Reshaping a nanobody against a PadR regulator

The target is a PadR family transcriptional regulator from Micrococcales, possibly just one domain of the protein.

Target sequence: MTIDWVSELTRAALPRAILTVLSTQQQHGYAMLELLKRHGFERIKGGTLYPLLRRLEEQGLVGHSWEHDASGPGRKVFSLTLLGHEELERSTLAWNHMTDTLASLRTGHQDIS

Starting nanobody: QVQLVETGGGLVQAGGSLRLSCAASGNISGIVRMGWYRQAPGKQRELVAAILLSGFTNYADSVQGRFTISRDNAKNAVYLQMNSLTPEDTAVYFCNALSFSEEDFDEKYDYWGQGTQVTVSS

Predicted structure:
Amino acid sequence: MTIDWVSELTRAALPRAILTVLSTQQQHGYAMLELLKRHGFERIKGGTLYPLLRRLEEQGLVGHSWEHDASGPGRKVFSLTLLGHEELERSTLAWNHMTDTLASLRTGHQDIS
Amino acid sequence: QVQLVETGGGLVQAGGSLRLSCAASGNISGIVRMGWYRQAPGKQRELVAAILLSGFTNYADSVQGRFTISRDNAKNAVYLQMNSLTPEDTAVYFCNALSFSEEDFDEKYDYWGQGTQVTVSS
Repeated sequence: MTIDWVSELTRAALPRAILTVLSTQQQHGYAMLELLKRHGFERIKGGTLYPLLRRLEEQGLVGHSWEHDASGPGRKVFSLTLLGHEELERSTLAWNHMTDTLASLRTGHQDIS
Repeated sequence: QVQLVETGGGLVQAGGSLRLSCAASGNISGIVRMGWYRQAPGKQRELVAAILLSGFTNYADSVQGRFTISRDNAKNAVYLQMNSLTPEDTAVYFCNALSFSEEDFDEKYDYWGQGTQVTVSS
């Protein structure tokens, strides 16, 4: 029996990945989906992404606006709220702490500094 | 257990400038955001400006373009440069820090300074 590490890590990382993408630039959903796939979230689909975006919006972490472009009607564009930026900082601290903890278990140098 | 110490308030004529400073001490390793709120007589406390560890800044619409928040990580300090002041900016200004617990990151703590008065005369 083999642990599907990609699936397990993706489940844990995806909310933070969305917040990270939006921290640098607002994005419409299709562009976000393609960007995440290109950066290693190859299995992600709209059926996973959009419900998560809605949940993040309901929590006040993500907002949206409507953008008109030259080629069509307005598109929903997602952005990160102040609360979303704060949550990204919190999740980054937690992620780095877990990484450090795992590294410490391998070396036995957890008490050196 | 973060202590915040504010300086820089005072009386200034309209059109003038002031610079507020806030230094953080104590257990500062969990601070993710510092900023300034203000409260005018008869009004609710409102956010003026915030700056996160990442460098992201957020401003109230009423101060956009006139106020600038910055931080000095070496001193664990934040600054609010206030230019083009008007009497409507008169308020007590409070430094604020948002921290998360280091062990579980689930607990959120807000820390506040005692406030510094800013008065803008006509």

The site is a helical surface made of the target's L82, H85, E86, E89, R90, L93, A94 and H97. Every structure and outcome here comes from computation, not from an experiment. Numbering runs sequentially along each chain. Replacements are always in the nanobody, and the residues they touch are the target's. Each trial modifies the working design, the best so far.

Trial 1 makes L52H, S54M and F100H. In CDR2, L52 rests against H85, E86 and E89, and S54 hydrogen-bonds to E89; in CDR3, F100 meets R90. Which binds more strongly, variant or working design?

Result: the working design, by a wide predicted margin. The variant has no reliable pose, so the cause is unclear.

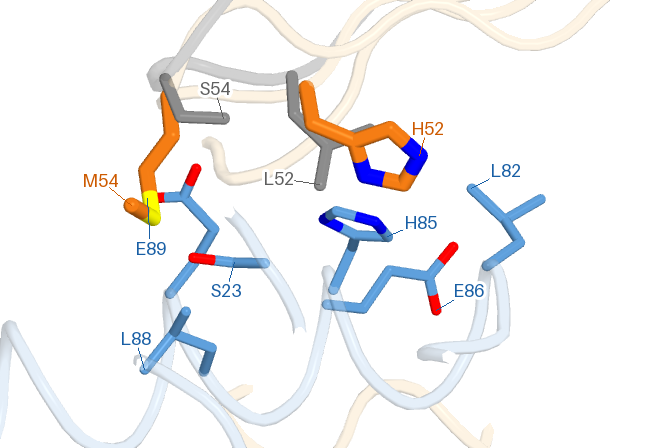
S54M and L52H laid onto the earlier pose near H85, E86 and E89, with old side chains gray, new ones orange and target residues blue. In every panel, a dashed line is a polar contact in that particular model; the description keeps to bonds found in a majority of the models.

Trial 2 makes R33E, F56P and F105P. CDR1's R33 forms a salt bridge with E86, F56 covers L82 and H85, and F105 lies along R90, L93, A94 and H97. Is the variant predicted to bind more strongly?

Result: no, far more weakly, with no dependable placement. Charge repulsion from E86 and backbone strain from the prolines are both plausible.

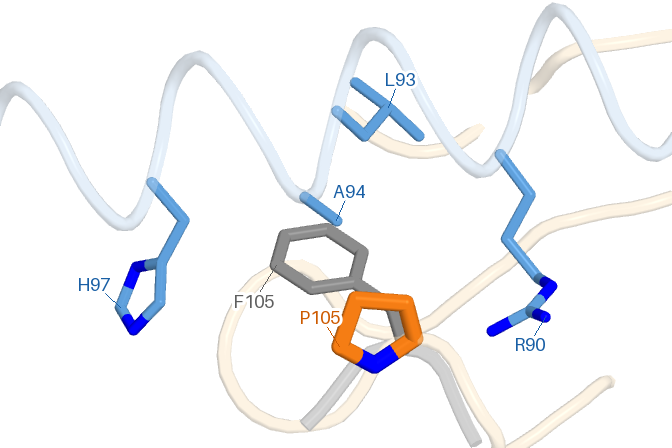
F105P beside the target's R90, L93, A94 and H97.

Trial 3 makes L53E, L98V and F100M. L53 grazes E89, L98 contacts E86, and F100 contacts R90. What is the predicted impact?

Result: strongly negative. The pose is unresolved, though another acid near E89 may be unwelcome.

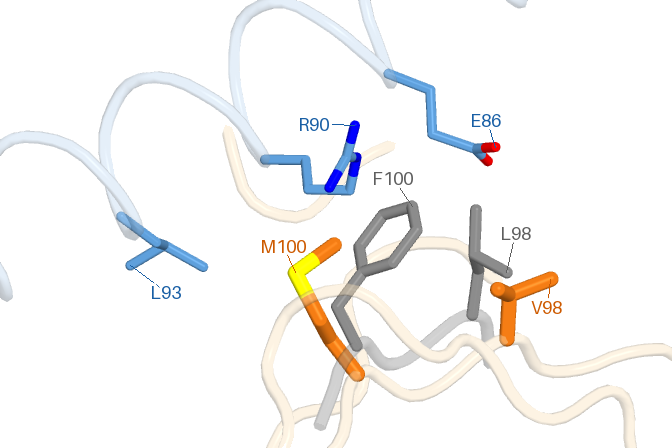
F100M and L98V near the target's E86 and R90.

Trial 4 makes R33I alone, at the salt bridge to E86. How do the two designs rank?

Result: the working design is predicted to bind more strongly. The variant cannot be placed reliably. Isoleucine has no charge to pair with E86, which probably explains the loss.

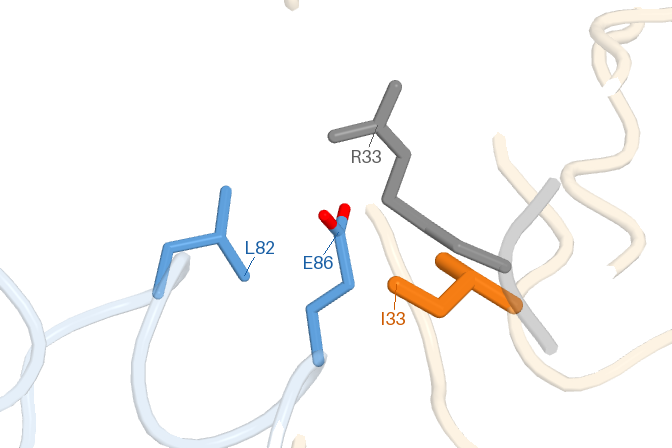
R33I beside the target's L82 and E86.

Trial 5 makes V32L, where CDR1's valine sits against E89. Does predicted binding improve?

Result: no, it appears comparable, and valine stays. Leucine reaches R90 too, and L53 gains a backbone hydrogen bond to E89, but L98 leaves E86. These shifts may cancel.

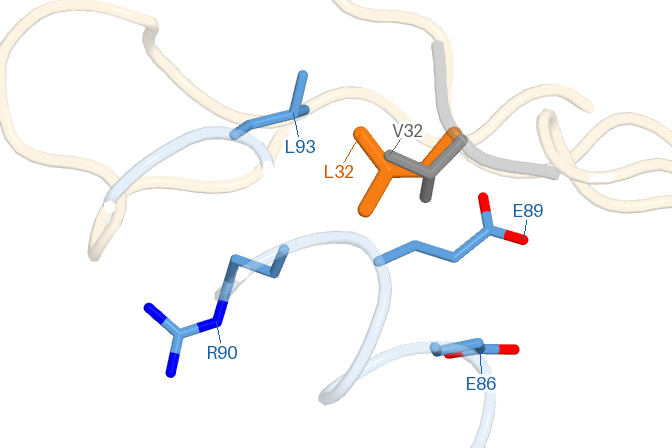
V32L near the target's E89 and R90.

Trial 6 makes R33N and L53Y, replacing E86's salt-bridge partner and a light contact with E89. What effect is expected?

Result: negative, with an uncertain pose. Losing the positive charge fits trial 4, though the tyrosine may contribute.

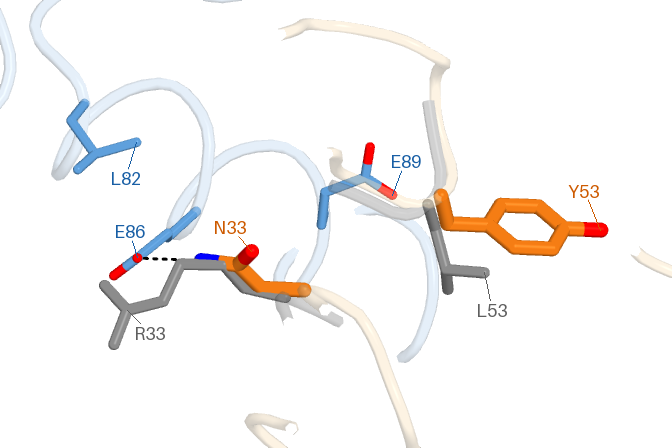
R33N and L53Y near the target's E86 and E89.

Trial 7 makes S54R and L98Q. The serine hydrogen-bonds to E89, and the leucine leans on E86. Which design comes out ahead?

Result: the working design, with much stronger predicted binding. No trustworthy pose emerges to show why. Arginine near a glutamate is evidently no guarantee.

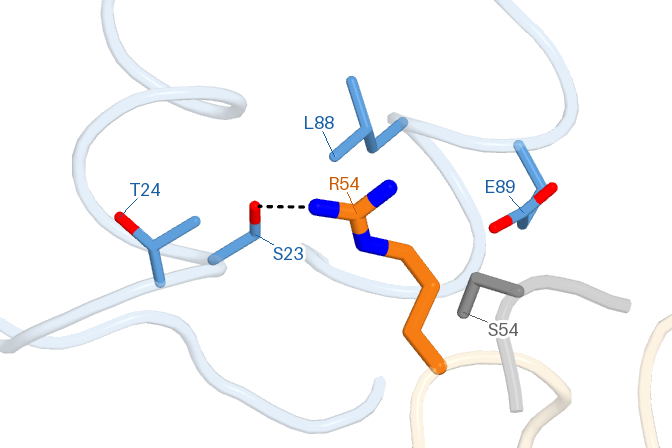
S54R near the target's L88 and E89.

Trial 8 makes L52P, F105Y and K108R. L52 contacts H85, E86 and E89, F105 runs from R90 to H97, and K108 brushes E86. Is tighter binding predicted?

Result: no, it looks far weaker, and the placement is unreliable. Proline might distort CDR2, but the replacements cannot be separated.

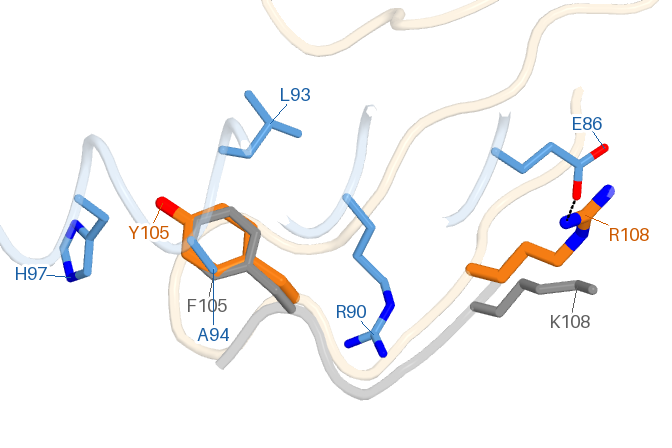
F105Y and K108R near the target's E86, R90 and H97.

Trial 9 makes L53R and N58S in CDR2. L53 grazes E89, and N58 contacts L82. How does predicted binding respond?

Result: positively, and both replacements enter the working design. R53 lightly touches E89 and L93, while S58 still meets L82. A positive charge may suit the acidic surroundings, though no new salt bridge appears and neither change is isolated.

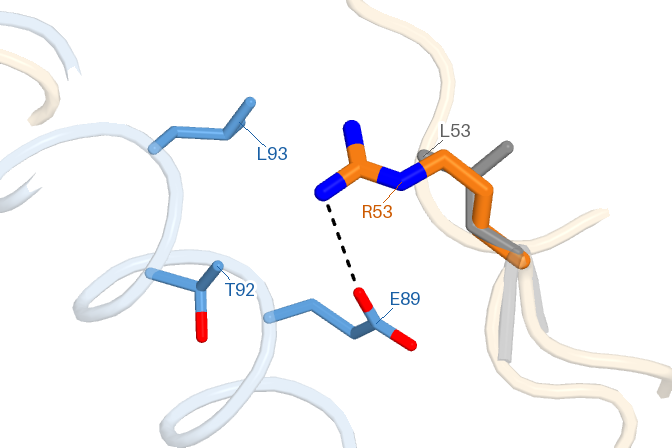
L53R near the target's E89 and L93.

Trial 10 makes S58F, F100Y and F105I. S58 meets L82, F100 meets R90, and F105 covers L93, A94 and H97, with a backbone hydrogen bond to R90. Which design binds more strongly?

Result: the variant, in the prediction, so all three carry forward. F58 and Y100 keep the same partners, while I105 retains the bond and settles against R90 and A94. A ring may cover hydrophobic L82 better than serine, but the credit belongs to the set.

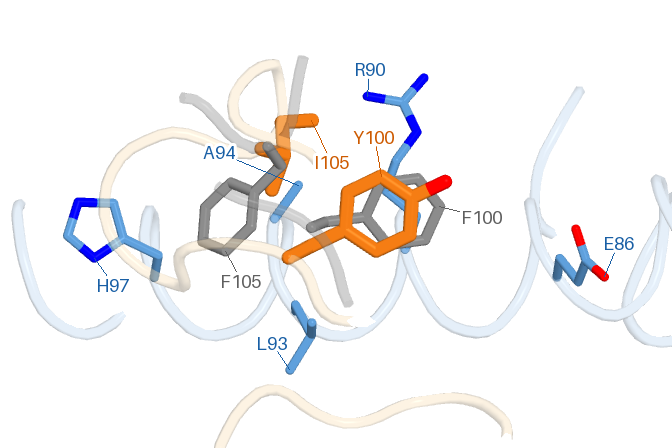
F105I and F100Y around the target's R90 and A94.

Trial 11 makes R53A, S54N and F56A. R53 skims E89 and L93, S54 hydrogen-bonds to E89, and F56 contacts H85. Is the variant predicted to be stronger?

Result: no, about equal, and it is set aside. A53 and N54 both nestle against E89, the hydrogen bonds persist, and A56 still meets H85. Closer contact may offset the smaller side chains.

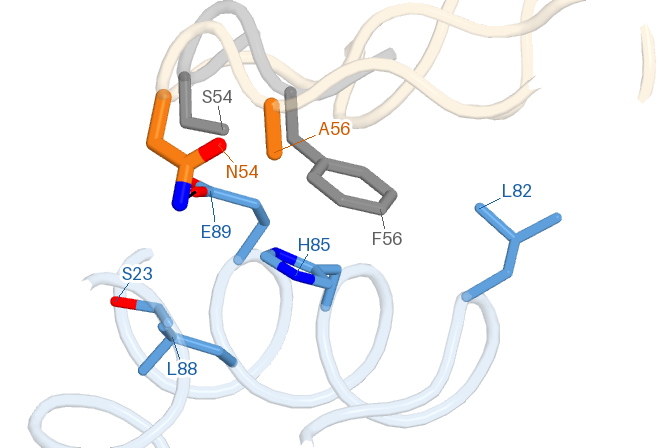
S54N and F56A near the target's H85 and E89.

Trial 12 makes R53G, L98P and D106W. R53 skims E89 and L93, L98 contacts E86, and D106 forms a salt bridge with R90. What is the likely impact?

Result: negative for predicted binding. G53 and W106 only graze the target, P98 has no stable contact, and I105 lets go of R90. The loosened hold on R90 is a plausible cause.

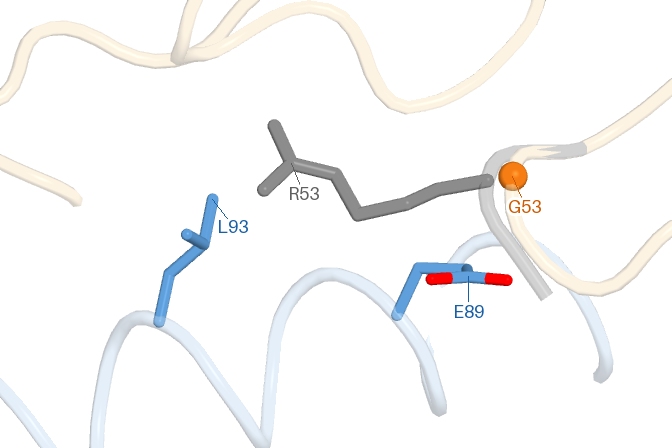
R53G near the target's E89 and L93.

Trial 13 makes L52V, where leucine contacts H85 and E86. How does it rank against the working design?

Result: the variant is predicted to bind more strongly and takes over. V52 meets H85 and E89, and R53 closes on E89, although S54 loses its hydrogen bonds there. The shorter side chain may let CDR2 sit more snugly.

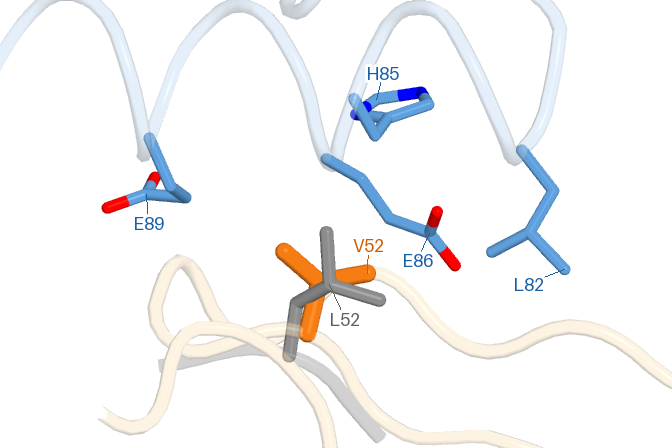
L52V among the target's H85, E86 and E89.

Trial 14 makes S29L, R33K and F56L. S29 brushes L93, R33 pairs with E86, and F56 spans L82 and H85. Is stronger binding expected?

Result: no, far weaker. K33 keeps the salt bridge and L29 remains peripheral, but L56 loses L82 and V52 loses E89. New contacts from S54 to E89 and F58 to H85 apparently fail to compensate.

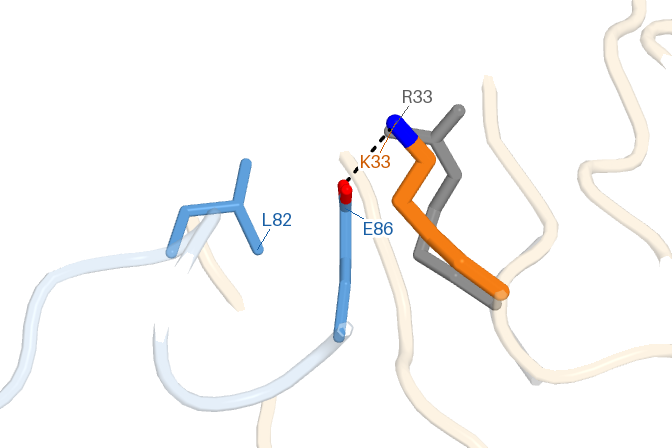
R33K beside the target's L82 and E86.

Trial 15 makes F56H and F58L. Both rings contact L82, and F56 also meets H85. What is the predicted effect?

Result: strongly negative. H56 hydrogen-bonds to H85 but leaves L82, which L58 still touches. Thinner hydrophobic cover over L82 may be responsible.

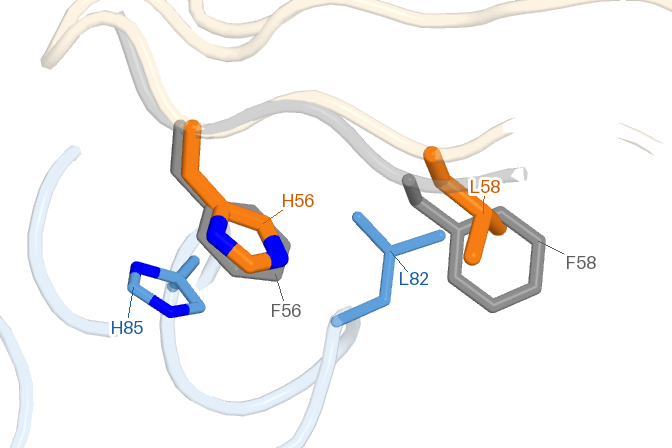
F56H and F58L against the target's L82 and H85.

Trial 16 makes R33K, R53K and I105L. The arginines engage E86 and E89 respectively, and I105 rests on R90 and A94. Which design is favored?

Result: the working design has the stronger predicted binding. The lysines keep their partners, L105 shifts toward L93 while retaining its backbone bond to R90, and S54 regains one to E89. Such similar contacts leave the loss unexplained.

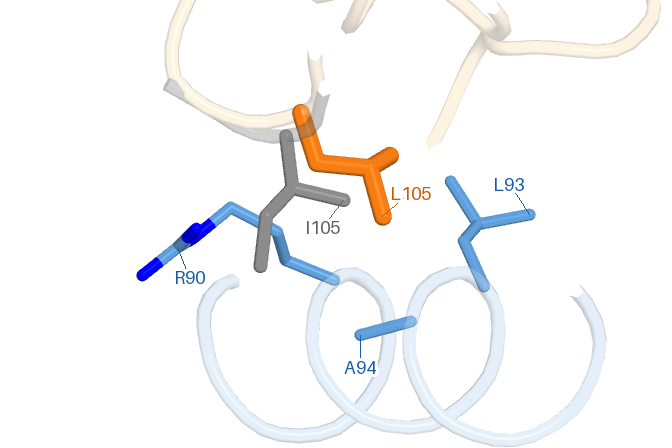
I105L near the target's R90, L93 and A94.

Trial 17 makes F56A, F58M and I105W. The phenylalanines cover L82, F56 also touches H85, and I105 meets R90 and A94. Does predicted binding rise?

Result: no, it falls sharply, with no credible pose. F56A was tolerated among trial 11's changes, so removing both rings or adding tryptophan's bulk may be the problem.

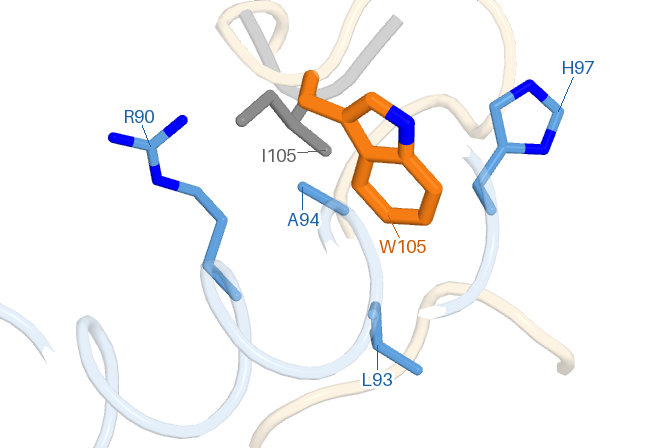
I105W near the target's R90, A94 and H97.

Trial 18 makes V32F, at the valine against E89. What impact is expected?

Result: strongly negative. F32 touches E86 and E89, but V52 and R53 lose E89, and L98 loses E86. The ring probably crowds out its neighbors.

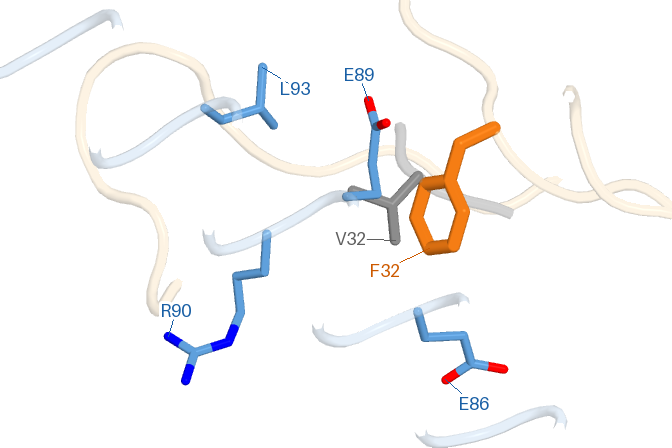
V32F near the target's E86 and E89.

The best design overall comes from trial 13 and carries L52V, L53R, N58F, F100Y and F105I. Its predicted binding is far stronger than the starting nanobody's, with moderate confidence in the modelled interface.

Final sequence: QVQLVETGGGLVQAGGSLRLSCAASGNISGIVRMGWYRQAPGKQRELVAAIVRSGFTFYADSVQGRFTISRDNAKNAVYLQMNSLTPEDTAVYFCNALSYSEEDIDEKYDYWGQGTQVTVSS

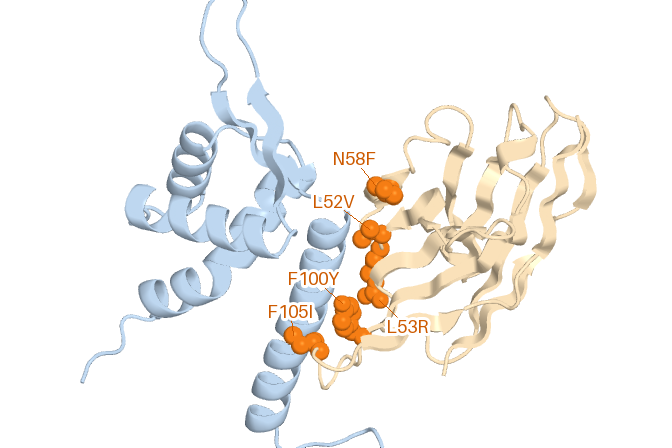
The final complex, with the target pale blue, the nanobody pale orange and side chains that differ from the start as orange spheres.

The predictions favor a binder that answers both central charges, with R33 paired to the target's E86 and D106 to its R90. Around R90 they favor Y100 and I105, while L98 supports the contact with E86. Near E89, compact hydrophobic side chains work: valine at 52, and valine or leucine at 32. R53 suits that acidic patch, though neither it nor S54's hydrogen bonds appear essential. Over L82 and H85, they favor phenylalanines at 56 and 58, a preference drawn only from combined replacements.

The clearest things to avoid are losing the positive charge at 33 and putting a bulky ring at 32. Variants that swap R33 for lysine, replace both rings over L82 or introduce prolines also fare poorly in the predictions, though always with several changes at once.